A tryptophan in a loop is the most distinctive residue of this site on an anti-sigma factor antagonist from Streptosporangiaceae. Its partner here was a 92-residue minibinder. All structures and outcomes were computed, and none was measured experimentally.

Target: MVPPDDTAFEVVLGEPGECTVVHIHGAFDWVTSPPLKANVERLWDSLRGGCLVLDLGPMSFCDSTGVGTLIELLNGCRERGVRLVLAAPPAYLRGMLTTTGLIELFEVTETVEQALQGSAGGEAGAGHPSPSR

Starting binder: SEDDEAFAEMLAEVEKSDSEEAWEEIFREAYRIVAPEVEDPEQAEQIEIMYRRYRKRLKNAKSLEEKKEIYLRMVKDLQFFYVVARLEKEQQ

Modelled complex:
């Protein structure tokens, strides 16, 4: 029988200094988020100076442990100078993050492609005027 | 906060008990507290998905200890969804 479709994530490594993309499929919960976190933690050296894009588009469910994992990854990225982007969060997750005030902590894009362009520009901090936008 | 105390007491009761019947009663009580507070259909769907996932895991559990962990996680998730639902009402 085909294994359960409870979870899968796929890591697409970028070149040094580029983004690594993690595609999260299905549930992101207390069972499925720890392996993802462990995988990212093994990649910290590869990620330095670049970015980590979490593609949340294919995600169908997220529990409290899943949200906690996003926060832990944010903290880990911040400690290491890695840009973290949440790409395409489903409406239910975006709603929970907005309601709890956590959305303000994250850089969010509508698509993975936008995250990869780095054109989410200027939202990481202090007002840098960018007239070219 | 009276609701924070209620969930803490439910979690402590799950920890103290070795009775699956007691865990089920606690789980159902937590569900009854949370369900009326959830007005957003998308959040209600997430809770339904959570419920089905936990029931599947309970059916497949091989030990009382594994079942206890599943019930603890379910009550914690219900607490999380309760907090989200209450905050949504405050922001309306």
């Amino acid at each position: 029988m085909v294994p359960p479709d409870d979870t899968a994530f796929e890591v697409v490594l970028g070149e040094p200094g580029e983004c690594t993309v993690v595609h999260i499929h299905g549930a992101f919960d207390w069972v499925t988020s720890p392996p993802l976190k462990a995988n990212v933690e093994r990649l910290w050296d590869s990620l330095r100076g670049g970015c980590l894009v979490l593609d949340l588009g294919p995600m169908s469910f997220c529990d409290s442990t899943g949200v906690g994992t996003l926060i832990e990854l944010l903290n880990g990225c911040r400690e290491r100078g890695v840009r973290l982007v949440l790409a395409a969060p489903p409406a239910y997750l975006r709603g929970m993050l907005t309601t709890t005030g956590l959305i303000e902590l994250f850089e969010v894009t509508e698509t993975v492609e936008q995250a990869l362009q780095g054109s989410a520009g200027g939202e990481a901090g202090a007002g840098h005027p960018s007239p070219s936008r | 906060s009276e609701d924070d105390e209620a969930f803490a007491e439910m979690l402590a009761e799950v920890e103290k008990s070795d009775s699956e019947e007691a865990w089920e009663e606690i789980f159902r009580e937590a569900y009854r507290i949370v369900a009326p507070e959830v007005e957003d259909p998308e959040q209600a769907e997430q809770i339904e998905i959570m419920y089905r996932r936990y029931r599947k895991r309970l059916k497949n559990a091989k030990s009382l200890e594994e079942k206890k962990e599943i019930y603890l996680r379910m009550v914690k998730d219900l607490q999380f969804f309760y907090v989200v639902a209450r905050l949504e009402k405050e922001q309306q």

Binder helices 3 and 4 met the target's Trp30 and Phe61, the loop aspartates Asp6, Asp29 and Asp63, and a helical surface carrying Tyr92, Met96, Thr99 and Thr100. Each round changed two binder residues in the baseline, the best design so far.

## Round 1

Arg73Gln and Val84Ala altered helix 4, where the arginine lay against target Trp30 and the valine grazed target Met96, Thr99 and Thr100. The pair came out behind in the prediction. Gln73 kept the tryptophan contact and hydrogen-bonded to target Thr65, but Ala84 no longer reached Met96, and binder Tyr54 lost its bond to Trp30. Those losses may have outweighed the gain.

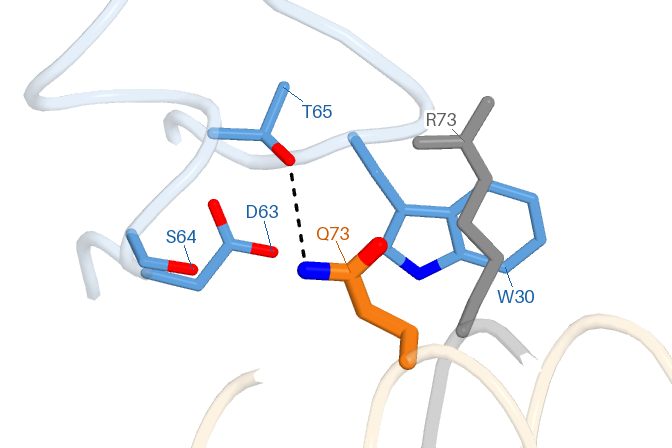
Arg73Gln beside target Trp30 and Thr65, with the old side chain gray, the new one orange and the target's residues blue. In every panel, a dashed line is a polar contact in that particular model; only those that persist from model to model count as bonds in the text.

## Round 2

Val84Ala recurred with Phe80Met, which replaced a helix 4 ring resting on target Ser64 and Met96. This variant also finished behind the starting design. Met80 kept both contacts and added target Asp63, while binder Gln43 and Glu88 lost their packing. The shared alanine was a suspect, though never tested alone.

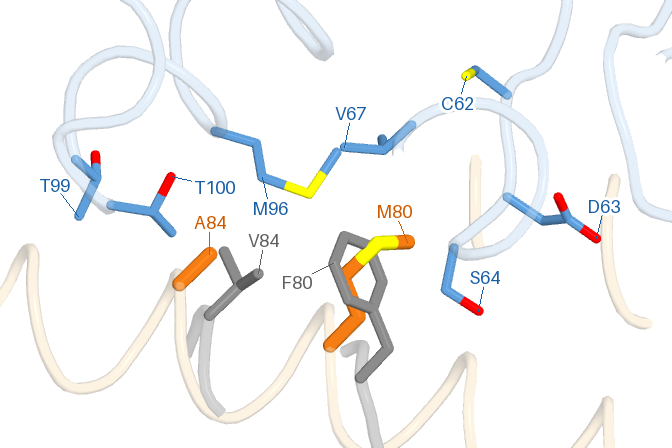
Phe80Met and Val84Ala near target Asp63, Ser64, Met96 and Thr99.

## Round 3

Arg73Asn shortened the residue on target Trp30, and Glu88Phe replaced a helix 4 glutamate packed against target Thr99. The prediction was about level with the baseline. Asn73 still met the tryptophan and Phe88 only brushed the threonine, suggesting that neither original charge was essential.

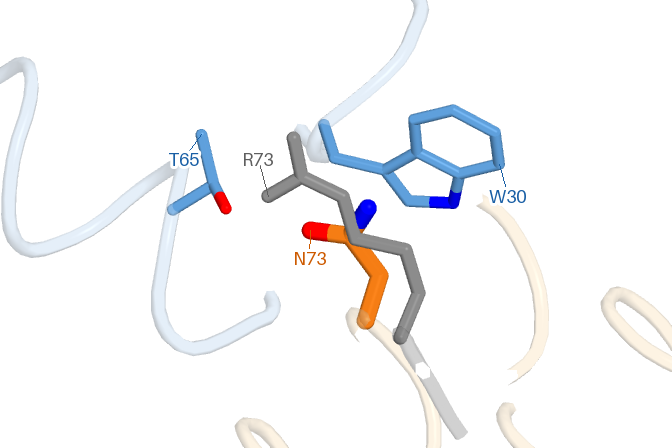
Arg73Asn with target Trp30 and Thr65.

## Round 4

Gln46Arg came with Phe80Tyr. On helix 3, Gln46 had bonded to the backbone of target Ser60 and nestled against Phe61 and Tyr92; Phe80 had covered target Ser64 and Met96. The design fell far behind, with no reliable binding arrangement predicted. A longer, charged side chain or an added hydroxyl might have crowded these sites, but no trustworthy contacts remained to show which.

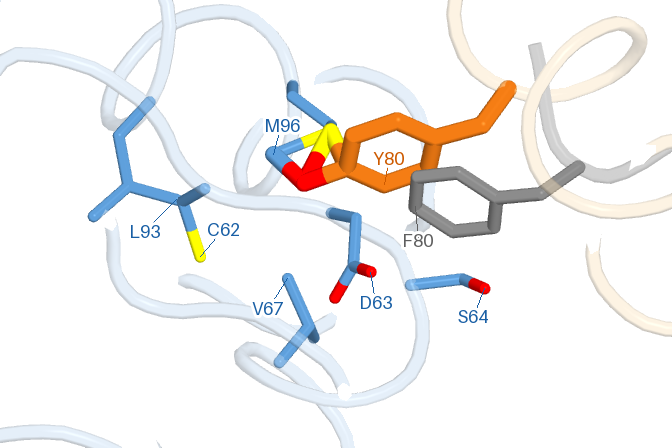
Phe80Tyr among target Asp63, Ser64, Val67 and Met96.

## Round 5

Tyr54Glu and Arg57Glu both fell on helix 3. The tyrosine had packed and hydrogen-bonded with target Trp30, while the arginine had paired with target Asp6 and touched Val31. This pair came out far behind, and the complex could not be modelled confidently. Two new carboxylates facing an aspartate-rich surface probably brought repulsion.

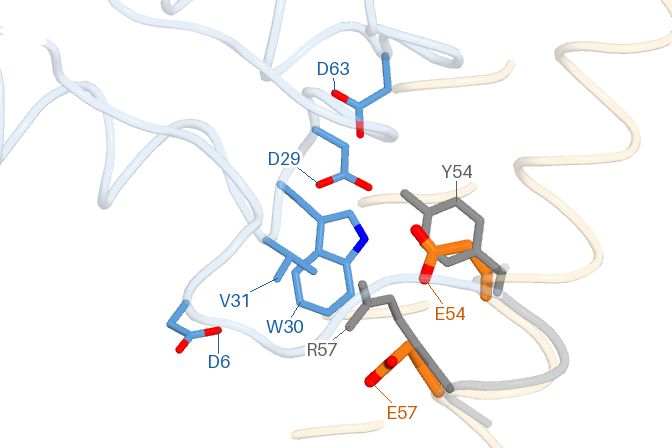
Tyr54Glu and Arg57Glu near target Asp6, Asp29, Trp30 and Asp63.

## Round 6

Gln46Glu altered the partner of target Ser60, Phe61 and Tyr92, and Arg73Glu altered a neighbor of target Trp30. The prediction put the variant far behind, without a dependable docking position. Added negative charge was again a plausible cause, and glutamate also lacks glutamine's side-chain hydrogen-bond donor.

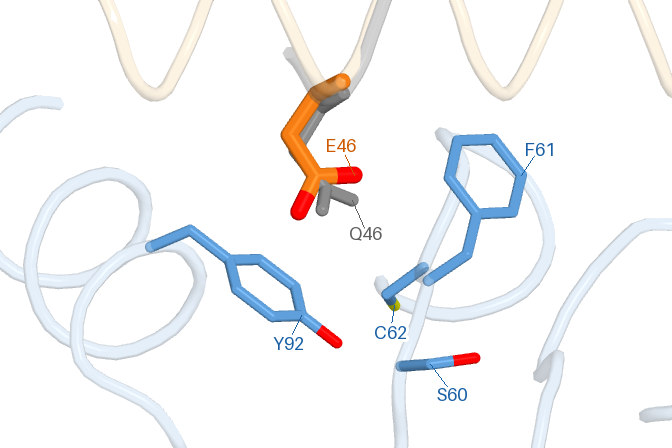
Gln46Glu, laid onto the earlier design's pose, with target Ser60, Phe61 and Tyr92.

## Round 7

On helix 4, Glu69Arg replaced a residue touching target Trp30, and Glu88Leu one touching target Thr99. Together they came out behind. Leu88 preserved its contact, whereas Arg69 found no lasting partner, so reduced packing around the tryptophan was the likelier cost.

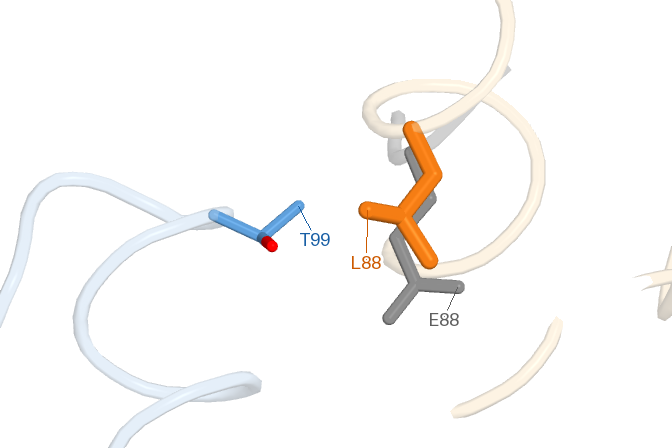
Glu88Leu beside target Thr99.

## Round 8

Phe81Leu and Leu87Glu changed two hydrophobic residues of helix 4. Phe81 had lightly touched target Phe61, Cys62 and Met96, and Leu87 had leaned on target Thr100. The result trailed the baseline. Leu81 only grazed Met96 and Glu87 only grazed Thr99; closer packing by binder Val84 apparently did not replace the lost nonpolar contact.

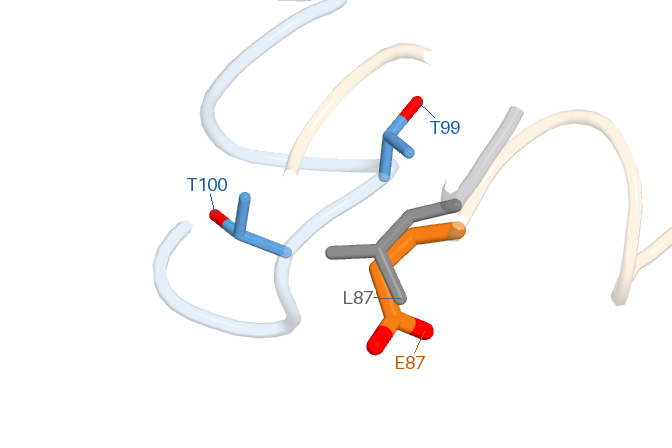
Leu87Glu near target Thr99 and Thr100.

## Round 9

Glu42Met removed a helix 3 side chain bonded to the backbone of target Tyr92, while Leu87Ile reshaped the residue on target Thr100. The prediction hardly moved, and the baseline stayed. Met42 lay against target Ala91 and Tyr92, and Ile87 shifted to Thr99, in what looked like an even trade.

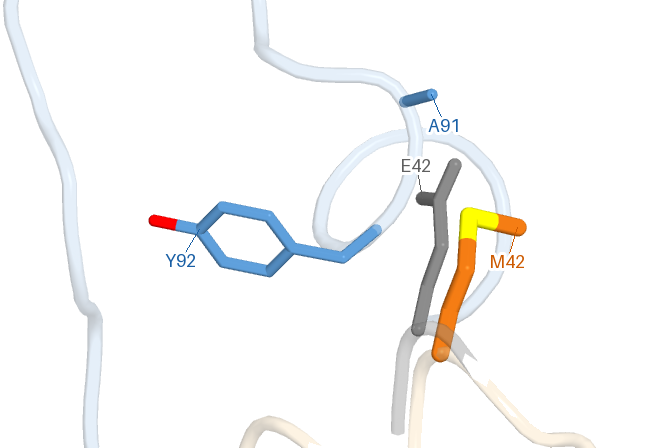
Glu42Met with target Ala91 and Tyr92.

## Round 10

Glu42Tyr and Arg57Phe put rings in place of the glutamate bonded to target Tyr92 and the arginine that met target Asp6 and Val31. The pair came out ahead in the prediction and became the baseline. Tyr42 packed against target Ala91 and Tyr92, and Phe57 against Trp30 and Val31. Since Met42 had made similar contacts without a gain, covering the tryptophan loop may have mattered more, even at the price of a salt bridge.

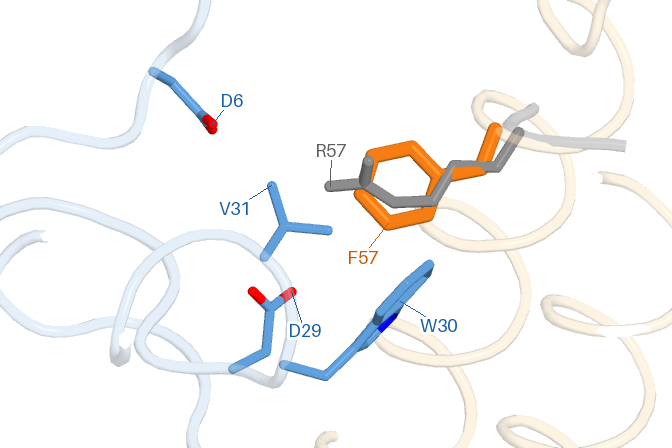
Arg57Phe with target Asp6, Asp29, Trp30 and Val31.

## Round 11

Phe57Tyr added a hydroxyl to the ring on target Trp30 and Val31. Asp77Asn neutralized a helix 4 residue that bonded to target Ser64 and sat close to the like charge of Asp63. This design moved ahead, and both changes were carried forward. Tyr57 hydrogen-bonded to target Asp29, Asn77 bonded to Asp63 as well as Ser64, and binder Phe81 settled onto Met96. Offering donors to the aspartates while relieving repulsion probably helped, though the two contributions could not be separated.

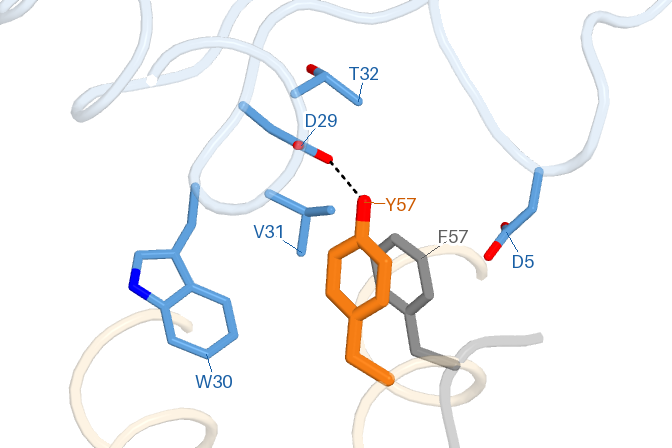
Phe57Tyr with target Asp29, Trp30 and Val31.

## Round 12

Met50Gly removed a helix 3 side chain from target Phe61, and Arg73His placed a ring where arginine met target Trp30. The variant came out behind the new baseline. His73 kept that contact, but Gly50 scarcely reached Phe61, and Asn77 lost its bond to target Asp63. Glycine probably cost both packing and helix stability.

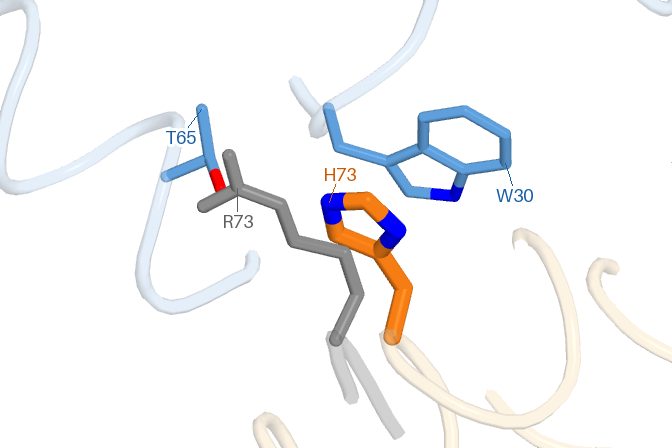
Arg73His beside target Trp30 and Thr65.

## Round 13

Arg73His, at target Trp30, was next paired with Gln91Asn, which shortened a helix 4 residue bonded to the backbone of target Thr99. The prediction was essentially a tie, so the baseline stood. His73 again met the tryptophan, and Asn91 lost the bond. Histidine thus seemed tolerable, pointing to the glycine as the previous round's problem.

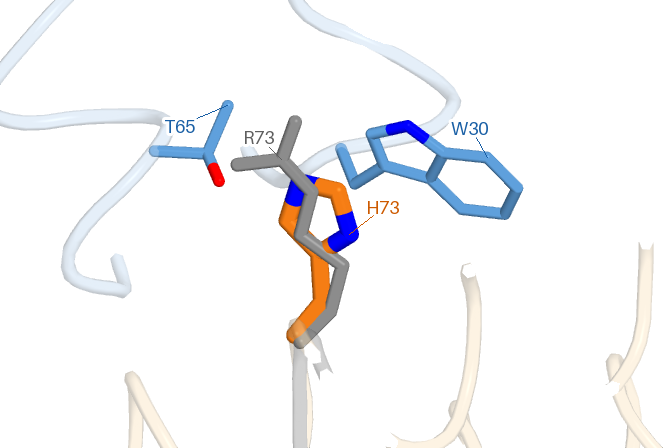
Arg73His with target Trp30 and Thr65.

## Round 14

Tyr54Arg replaced a ring that now packed against target Asp29 and Trp30 and bonded to the Trp30 backbone and Asp63. Glu88Gln neutralized the residue on target Thr99. The prediction placed this pair behind. Gln88 held its contact, but Arg54 made no persistent one, suggesting that a complementary charge could not substitute for the tyrosine's fit.

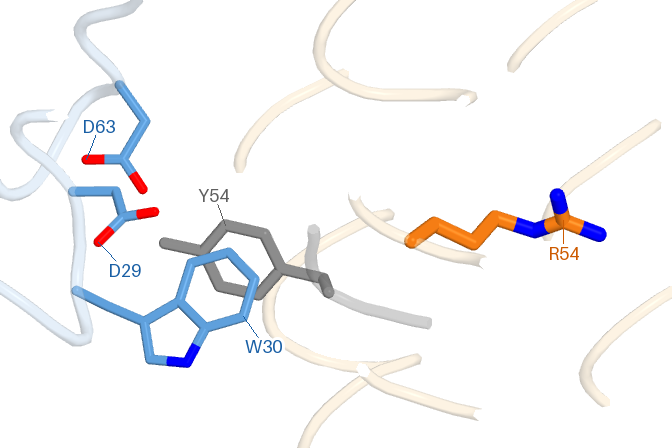
Tyr54Arg near target Asp29, Trp30 and Asp63.

## Round 15

Arg73Ala trimmed the side chain on target Trp30, and Val84Thr added polarity to one now packed against target Met96. The design came out behind. Ala73 still touched the tryptophan, while Thr84 only skimmed Met96. Every variant lacking Val84 had trailed, consistent with a need for nonpolar bulk there.

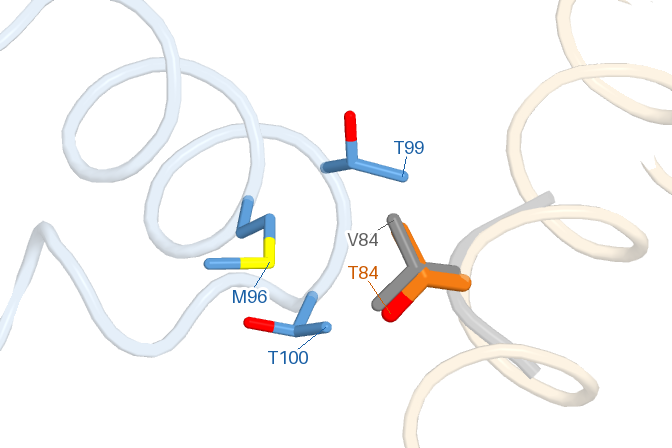
Val84Thr with target Met96, Thr99 and Thr100.

## Round 16

Arg73Tyr put a large ring at the contact with target Trp30, and Phe81Val removed one lying on target Asp63 and Met96. The variant dropped far behind in the prediction. Tyr73 reached both Trp30 and Thr65, but Val81 lost steady contact with the target, probably leaving a gap.

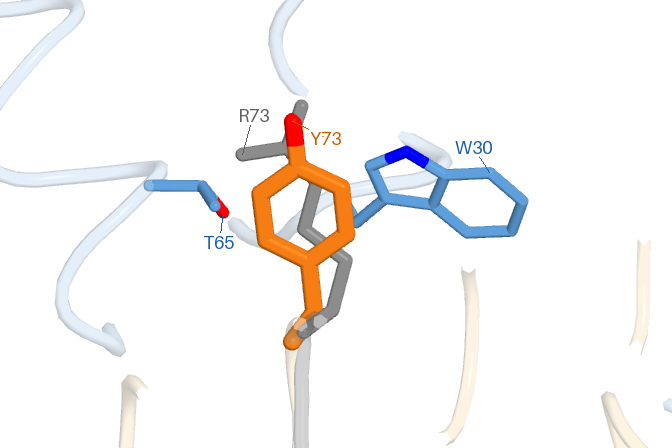
Arg73Tyr beside target Trp30 and Thr65.

## Round 17

Phe81Val, at target Asp63 and Met96, was combined with Asn77His, replacing the amide bonded to target Asp63 and Ser64. Again the design came out far behind. Val81 remained out of reach, and His77 touched target Phe61 and Asp63 but kept only the hydrogen bond to the Ser64 backbone. The repeat implicated the valine, although the lost bonds may have contributed.

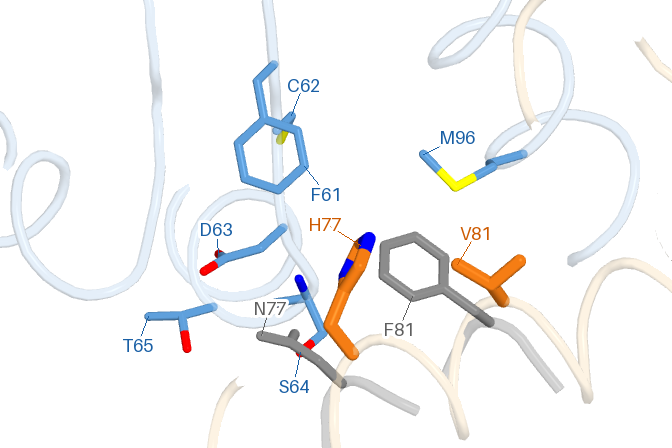
Asn77His and Phe81Val among target Phe61, Asp63, Ser64 and Met96.

## Round 18

On helix 4, Lys76Arg changed a residue that just brushed target Ser64, and Asn77Asp restored the original acid in place of the amide bonded to target Asp63 and Ser64. The prediction left this pair far behind. Arg76 made no stable contact, and Asp77 again faced the like charge of Asp63. With so little contact lost at position 76, renewed repulsion was the likelier cause.

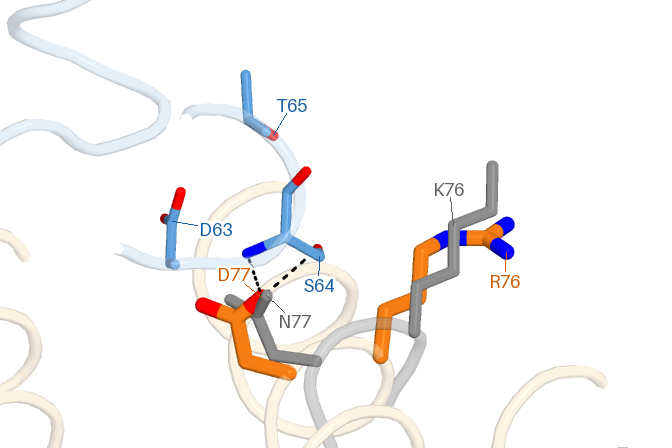
Lys76Arg and Asn77Asp near target Asp63, Ser64 and Thr65.

## The resulting design

The best design was that of round 11, carrying Glu42Tyr, Arg57Tyr and Asp77Asn. It came out far ahead of the start, with a confidently predicted interface.

Final binder: SEDDEAFAEMLAEVEKSDSEEAWEEIFREAYRIVAPEVEDPYQAEQIEIMYRRYRKYLKNAKSLEEKKEIYLRMVKNLQFFYVVARLEKEQQ

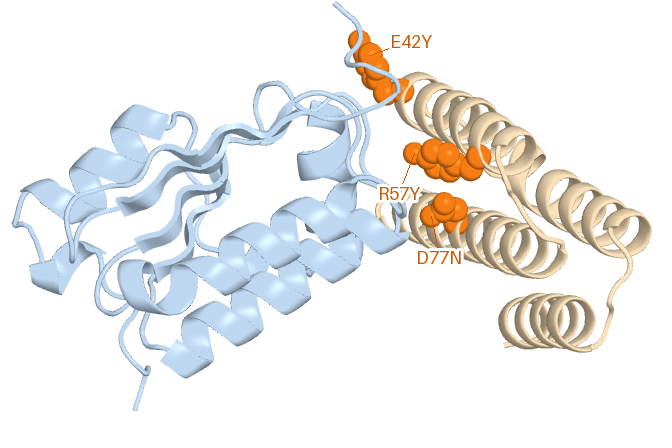
The whole final complex, with the target pale blue, the binder pale orange and side chains that differ from the start as orange spheres.

## What the target wants

The predictions favored neutral hydrogen-bond donors facing the target's acidic loops: binder Asn77 at Asp63 and Ser64, and Tyr54 and Tyr57 supplying both rings and hydroxyls around Asp29 and Trp30. Binder Arg53 and Lys56 formed salt bridges in the final model, but neither was varied.

They also favored keeping binder Gln46 and Met50 against target Phe61, Glu69 beside Trp30, and the hydrophobic Phe80, Phe81 and Val84 over Met96, with leucine or isoleucine at position 87. Binder positions 42, 73, 88 and 91 appeared more permissive, and Tyr42 made no firm contact in the final model.

The changes to avoid were new acids near the target's aspartates, arginine in place of a well-fitted residue, and smaller side chains over Phe61 or Met96. Because changes always came in pairs, these preferences remain inferences about predicted binding.